Engineer: The target is a DUF503 domain-containing protein: MFELIIKAIEVQLFIFNAYSLKDKRSVVRSLIEKIKNRFNVSICETDNLSLWNKATIAIACVSNAAAHCDQIMDKVINFIDGDDRVEVTNISTIM

The starting binder is a nanobody, numbered sequentially along its chain: QVQLVESGGGLVQAGGSLRLSCAASGFTFEIILTAWYRQAPGKEREWVAAIRSENGSTKYADSVKGRFTISRDNAKNTVYLQMNSLKPEDTAVYYCYVISPNNYWGQGTQVTVSA

Backbone model:
């Protein structure tokens, strides 16, 4: 039996040393590219686009197994937690 | 009414120690993150340390790792910055910063480290 599993989360980030939108965009773009290179997920910044020290990113996973998406999401969150430029301030489920 | 009250700043000789406090009151929502920033004259404000309220996780700027320790007393709703082995380059106004979920800044406290 085929199953289509789509899971998505929203991650709110605080950027410690951002003093302009340029500073924030540099950090967020770098983080997004690192995640894209290591994990099979779709990712983009979705909110707080005008704020200098906050960002919201959405991350989505497609699989035929919910446990696989859960494992990927856990690994992505751990990867973000290991980045000293940012702090995760909230995680919420979109779908 | 939201208040952040900073204390503990002062004049100290190089190699000495100071403990800064940031007492938070009047918040209706849980504090998510408390951080210390500092600004020396003629320089941009820079991040020093942060503590996450949920799990007590801490992060430090490279310039202060091993010398400064951030901690939180949940009963007093107070965050501390223990500053050891102080250097003249640590001289700055230190600001408390809180996310809950809006952003709040303290008034700042002066730390001066003499040679």
């Amino acid at each position: 039996m085929f199953e289509l599993i789509i899971k998505a989360i929203e991650v709110q980030l605080f950027i410690f040393n951002a003093y302009s939108l340029k500073d924030k965009r540099s950090v967020v773009r770098s983080l997004i590219e690192k995640i894209k290179n290591r994990f099979n997920v779709s990712i983009c910044e979705t909110d707080n686009l005008s704020l200098w020290n906050k960002a919201t990113i959405a991350i989505a996973c497609v699989s035929n197994a919910a446990a696989h998406c859960d494992q990927i999401m856990d690994k992505v969150i751990n990867f973000i937690d290991g980045d000293d430029r940012v702090e995760v301030t909230n995680i919420s489920t979109i779908m | 009414q939201v208040q952040l009250v900073e204390s503990g700043g002062g004049l100290v000789q190089a190699g000495g120690s100071l403990r800064l406090s940031c007492a938070a009151s009047g918040f209706t929502f849980e504090i998510i993150l408390t951080a210390w920033y500092r600004q020396a004259p003629g320089k941009e404000r820079e991040w020093v340390a942060a503590i996450r309220s949920e799990n007590g996780s801490t992060k430090y700027a490279d310039s202060v790792k091993g010398r400064f320790t951030i901690s939180r007393d949940n009963a007093k709703n107070t965050v501390y910055l223990q500053m050891n082995s102080l250097k003249p380059e640590d001289t700055a106004v230190y600001y408390c910063y809180v996310i809950s979920p809006n952003n709040y800044w303290g008034q700042g406290t002066q730390v001066t480290v003499s040679a």

Where does it sit?

Analyst: Over the target's strand residues F14 and V86 to T89, and loops bearing F16, N17, Y19, D83 and D84. The site offers aromatic rings, acidic side chains and backbone groups, with K54 nearby. Every structure and binding effect here is computed, with no binder made or tested.

Engineer: The binder's L33, in CDR1, rests against the target's F14 and E87. What does L33->F do?

Analyst: Predicted affinity increases, making this the parent sequence. F33 keeps both contacts and adds the target's F16, which the binder's K59 stops touching. The broader ring probably spans the two target phenylalanines better.

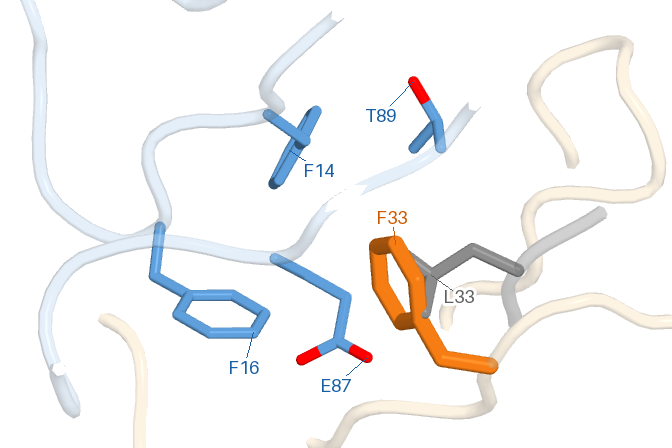
L33->F near F14, F16, E87 and T89, with the old side chain gray, the new one orange and target residues blue. The close-ups each come from a single predicted structure, whose polar contacts are dashed; the text counts only contacts that most of the models share.

Engineer: A50, in CDR2, lies against the target's F16. What about A50->L?

Analyst: The design is far less likely to bind, by the model, which finds no reliable placement for it. There may be too little room beside F16 for leucine.

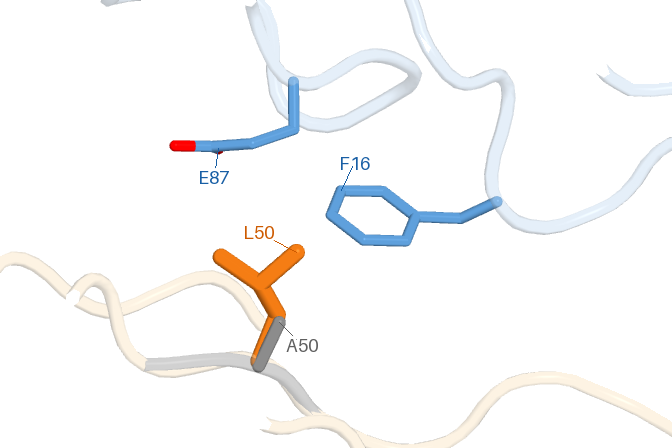
A50->L laid onto the parent's pose, near the target's F16 and E87.

Engineer: I32, in CDR1, only grazes the target's V88 and T89. And I32->M?

Analyst: That is predicted to be very harmful, leaving no dependable complex. Such light contacts don't explain the loss, though branched isoleucine might help shape the loop.

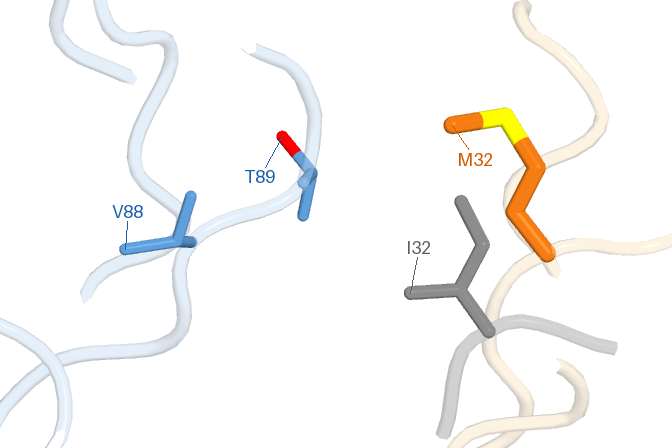
I32->M beside the target's V88 and T89.

Engineer: R52, in CDR2, forms a salt bridge with the target's E87 and a hydrogen bond to the V88 backbone. What happens with R52->Y?

Analyst: The modelled interaction gets much weaker, and the binder's position becomes uncertain. Tyrosine has no positive charge for E87, which likely matters.

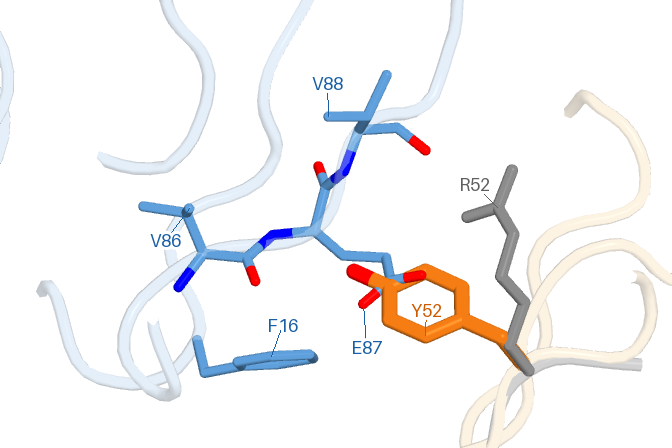
R52->Y laid onto the parent's pose, near the target's F16, V86, E87 and V88.

Engineer: K59, also in CDR2, hydrogen-bonds to the target backbone at D81, D83 and V86, touches D84 and pairs with E87. How does K59->H fare?

Analyst: Predicted affinity decreases sharply, with no clear binding arrangement. Shorter and mostly neutral, histidine probably cannot serve that cluster of oxygens as lysine's charged tip does.

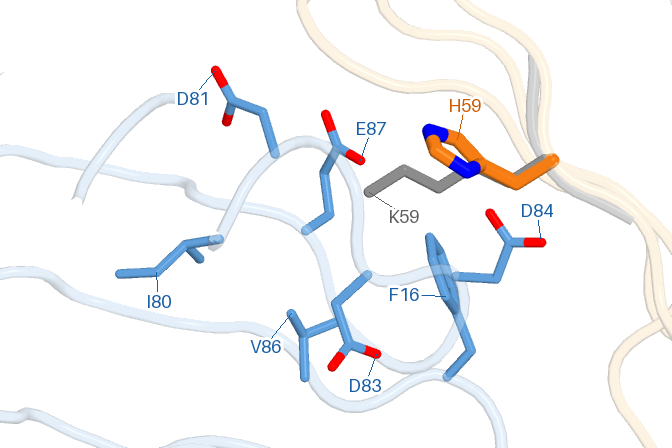
K59->H laid onto the parent's pose, near the target's F16, D81, D83, D84, V86 and E87.

Engineer: N103, in CDR3, just brushes the target's K54. What about N103->D?

Analyst: The mutation is predicted to be helpful and joins F33 in the parent sequence. D103 forms a salt bridge with K54, so adding charge at nearly the same size plausibly accounts for the gain.

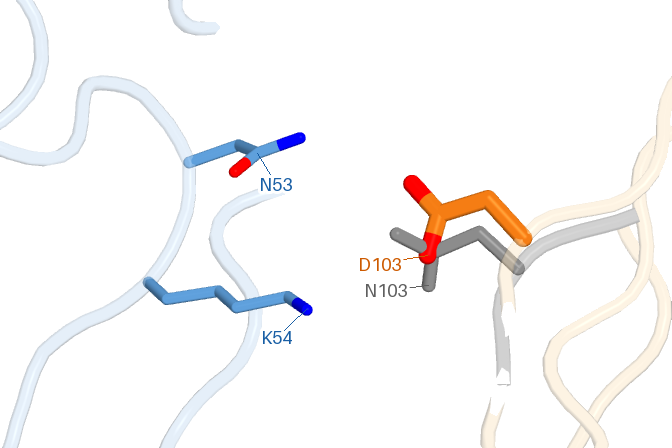
N103->D beside the target's N53 and K54.

Engineer: F33 contacts the target's F14, F16 and E87. With D103 present, what does F33->L do?

Analyst: The modelled interaction gets weaker. Leucine keeps F14 and E87 but loses F16. The binder's K59 picks up that contact, apparently without making up for the ring.

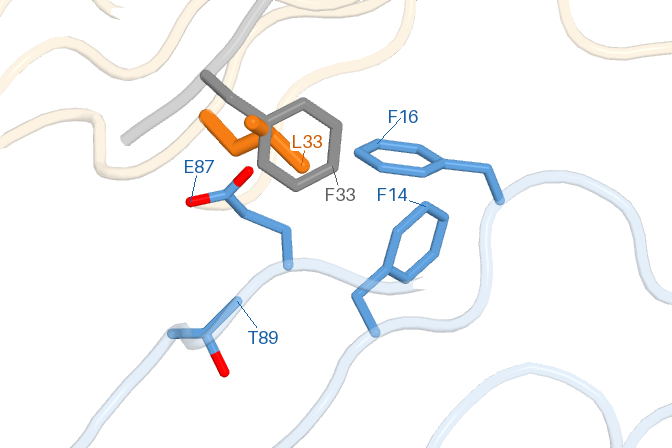
F33->L near the target's F14, F16, E87 and T89.

Engineer: Back at R52, which holds the target's E87 and V88 backbone, what about R52->L?

Analyst: By the model, it is much less likely to bind, and no trustworthy complex emerges. Leucine offers neither charge nor a side-chain hydrogen bond. Together with tyrosine, this suggests that hydrophobic bulk cannot replace arginine here.

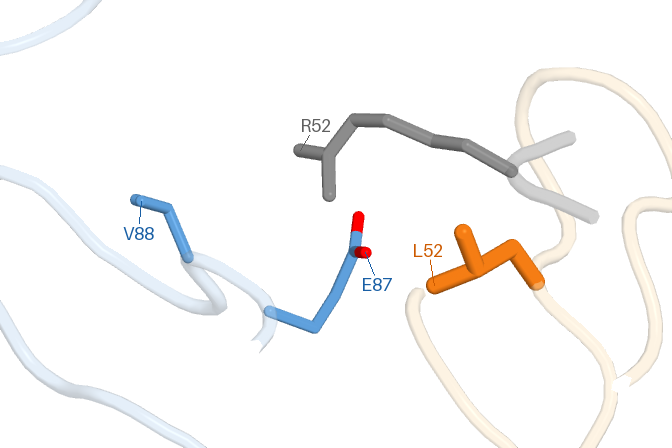
R52->L beside the target's E87 and V88.

Engineer: And F33->M, replacing the ring that meets F14, F16 and E87?

Analyst: Predicted affinity decreases. Methionine retains F16 and E87 but misses F14, while the binder's K59 trades its D84 contact for F16. Leucine and methionine each reach only one target ring, so touching both seems to be phenylalanine's advantage.

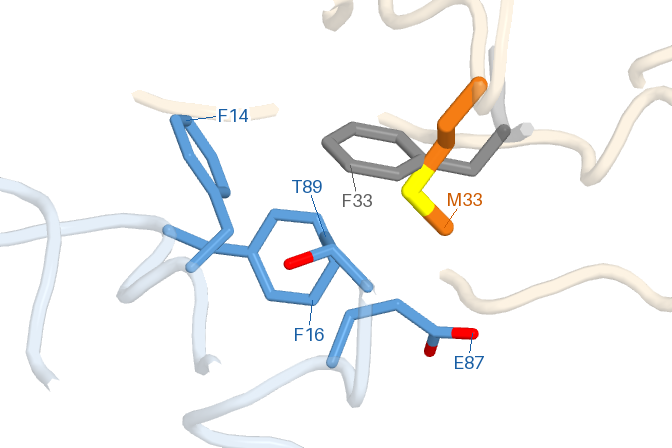
F33->M near the target's F14, F16, E87 and T89.

Engineer: K59 sits among the target's D84, E87 and backbone oxygens. What does K59->E give?

Analyst: A far weaker modelled interaction, without a settled pose. Glutamate would probably be repelled by the acids, and it cannot donate lysine's hydrogen bonds.

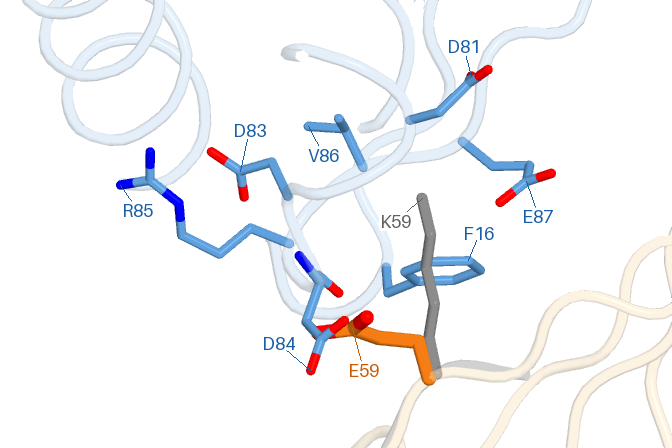
K59->E laid onto the parent's pose, near the target's F16, D81, D83, D84, V86 and E87.

Engineer: I99, in CDR3, leans on the target's F14. How about I99->H?

Analyst: This design is more likely to bind, by the model, and becomes the parent sequence, carrying F33, H99 and D103. H99 lies against the target's T89 instead, and the D103 salt bridge to K54 disappears. A polar ring may suit threonine, but the contacts alone don't explain the gain.

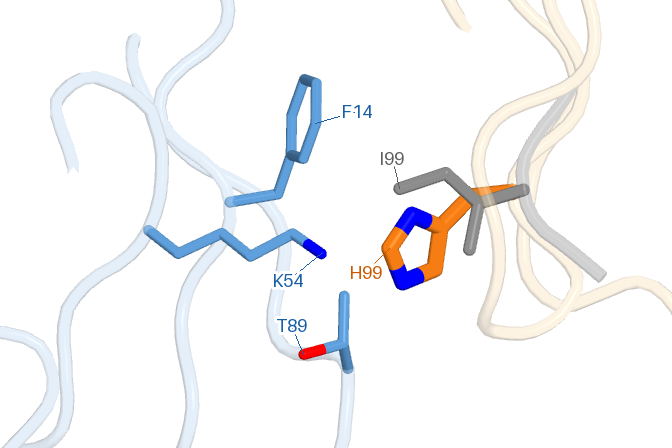
I99->H near the target's F14, K54 and T89.

Engineer: D103 now only skims the target's F14 and K54. What about D103->S?

Analyst: It is predicted to be harmless, with no real gain, so D103 stays. Serine makes no lasting target contact. With the salt bridge already gone, there is presumably little to lose.

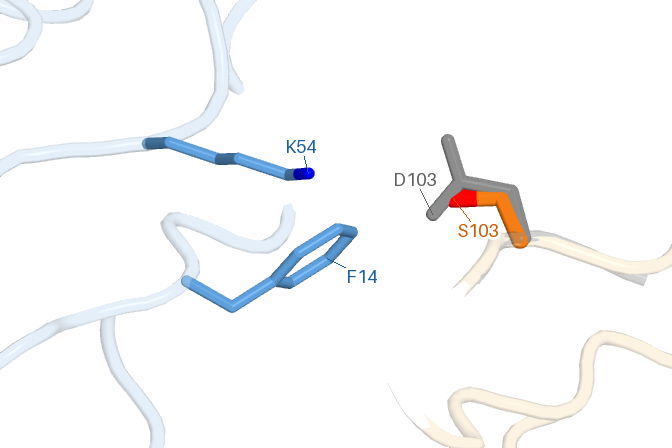
D103->S near the target's F14 and K54.

Engineer: Y97, in CDR3, sits against the target's F14. What happens with Y97->W?

Analyst: Predicted affinity decreases steeply, and the model cannot place the binder with confidence. Tryptophan's double ring may be too large for the space beside F14.

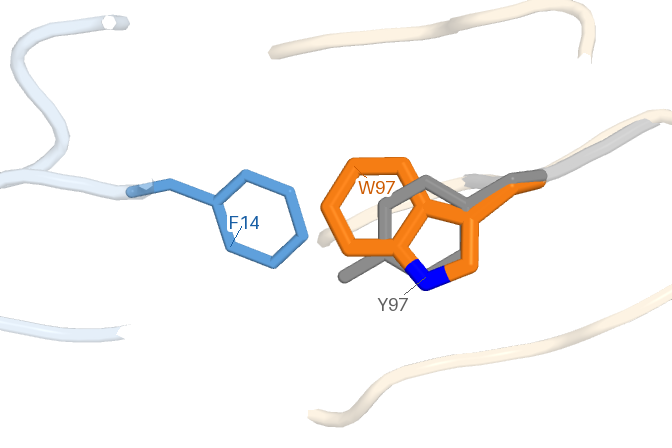
Y97->W laid onto the parent's pose, beside the target's F14.

Engineer: F33 still touches the target's F14, F16 and E87. What does F33->L do alongside H99?

Analyst: Here it is predicted to be very harmful, more so than before. Leucine again loses F16, and the binder's K59 leaves D84, although D103 regains its salt bridge with K54. The ring may matter more once position 99 no longer supports F14.

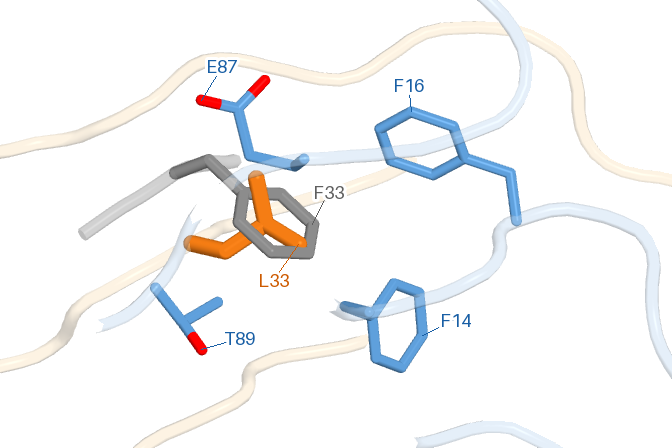
F33->L in the H99 background, near the target's F14, F16, E87 and T89.

Engineer: And D103->G, removing the side chain that grazes F14 and K54?

Analyst: Predicted affinity is about unchanged, and the parent sequence stands. Glycine has no persistent contact with the target, which suggests this side chain now contributes little.

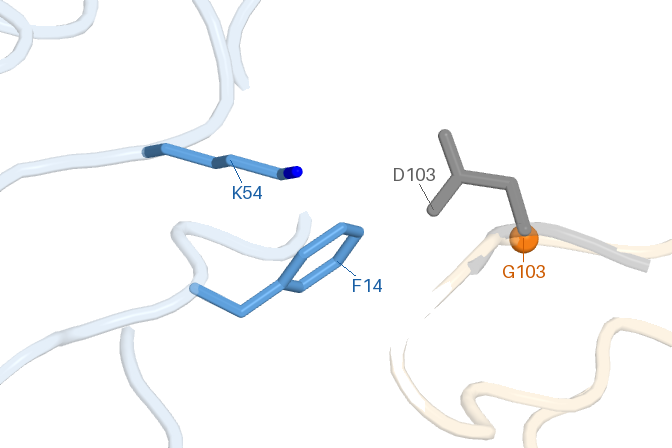
D103->G near the target's F14 and K54.

Engineer: What about D103->E, lengthening that same lightly touching acid?

Analyst: The modelled interaction stays much the same, so aspartate is kept. Glutamate brushes the target's F14, N53 and K54, but its extra reach brings no salt bridge.

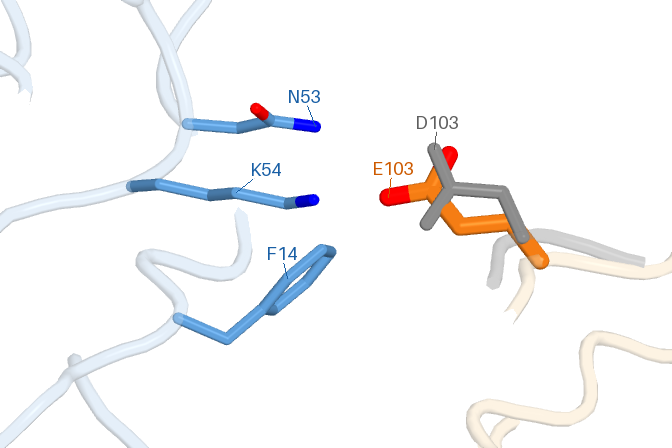
D103->E near the target's F14, N53 and K54.

Engineer: F33->Y adds a hydroxyl to the ring lying against F14, F16 and E87. What follows?

Analyst: The design is far less likely to bind, by the model, and has no convincing pose. The hydroxyl may crowd the site or be buried without a partner, so being aromatic is apparently not enough.

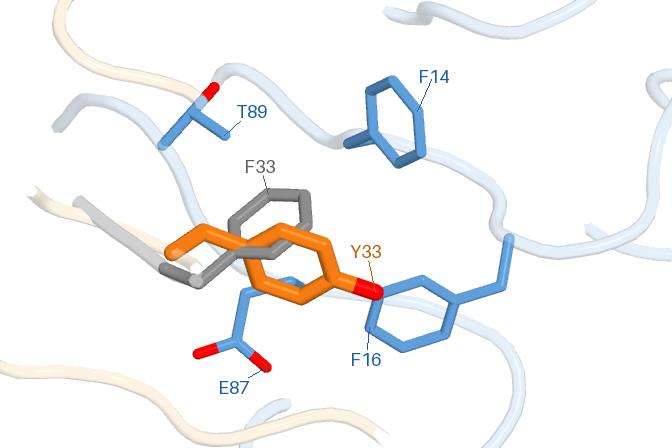
F33->Y laid onto the parent's pose, near the target's F14, F16, E87 and T89.

Engineer: What about K59->Y, where lysine meets D84, E87 and the D81, D83 and V86 backbone?

Analyst: That mutation is predicted to be severely harmful, with the binder's placement unresolved. Like histidine and glutamate, tyrosine lacks the flexible, positively charged tip that this spot appears to need.

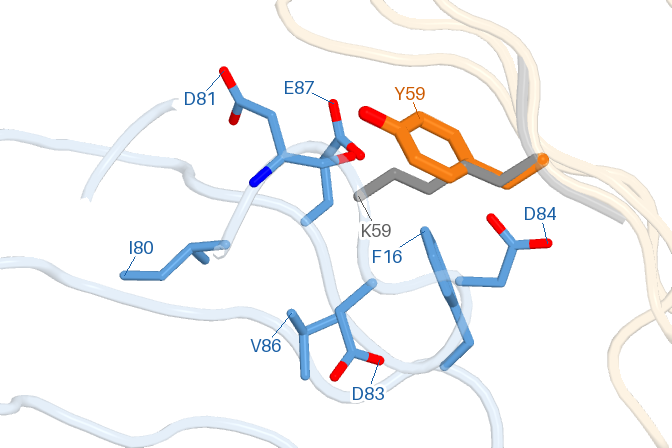
K59->Y laid onto the parent's pose, near the target's F16, D81, D83, D84, V86 and E87.

Engineer: D103 remains in faint contact with the target's F14 and K54. What does D103->N do?

Analyst: The design is about as likely to bind, by the model, and D103 is retained. Asparagine just grazes the target's N53, while the binder's K59 gains contact with F16. The charge that helped alongside I99 seems dispensable alongside H99.

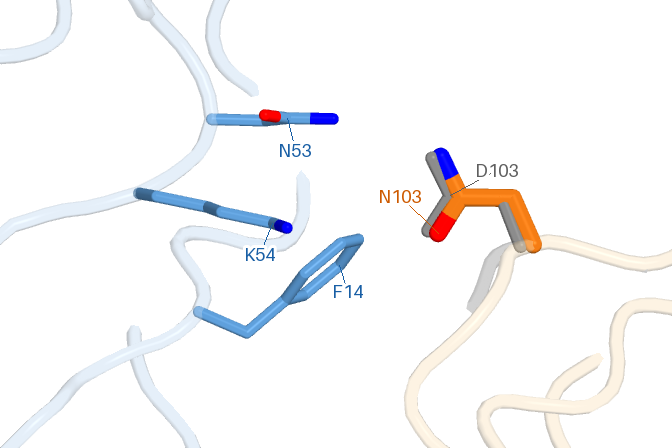
D103->N near the target's F14, N53 and K54.

Engineer: Which design comes out best overall?

Analyst: The one with L33->F, I99->H and N103->D. Its predicted affinity is far above the starting binder's, though the modelled interface is only moderately confident. Its sequence is: QVQLVESGGGLVQAGGSLRLSCAASGFTFEIIFTAWYRQAPGKEREWVAAIRSENGSTKYADSVKGRFTISRDNAKNTVYLQMNSLKPEDTAVYYCYVHSPNDYWGQGTQVTVSA

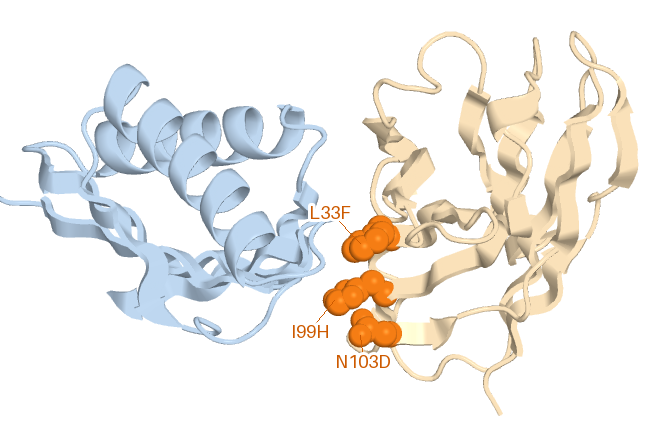
The final complex, with the target pale blue, the binder pale orange and side chains differing from the start as orange spheres.

Engineer: So what does this target want from a binder?

Analyst: The predictions favor a close fit around its F14 and F16, and positive charge at its acidic patch. On the binder, that means phenylalanine at 33 to span both rings, small alanine at 50 and tyrosine at 97. R52 and K59 supply long, positive side chains for the target's E87 and nearby backbone oxygens. Histidine is favored over isoleucine at 99, against the target's T89, and isoleucine over methionine at 32.

The binder's framework residues Y37, R45, W47 and K65 also contact the target, but their importance is untested. Position 103 benefits from aspartate when it pairs with the target's K54, yet tolerates several substitutes once H99 is present.

The predictions argue against extra bulk at 50 or 97, against leucine, methionine or tyrosine at 33, and against giving up the positive charge at 52 or 59.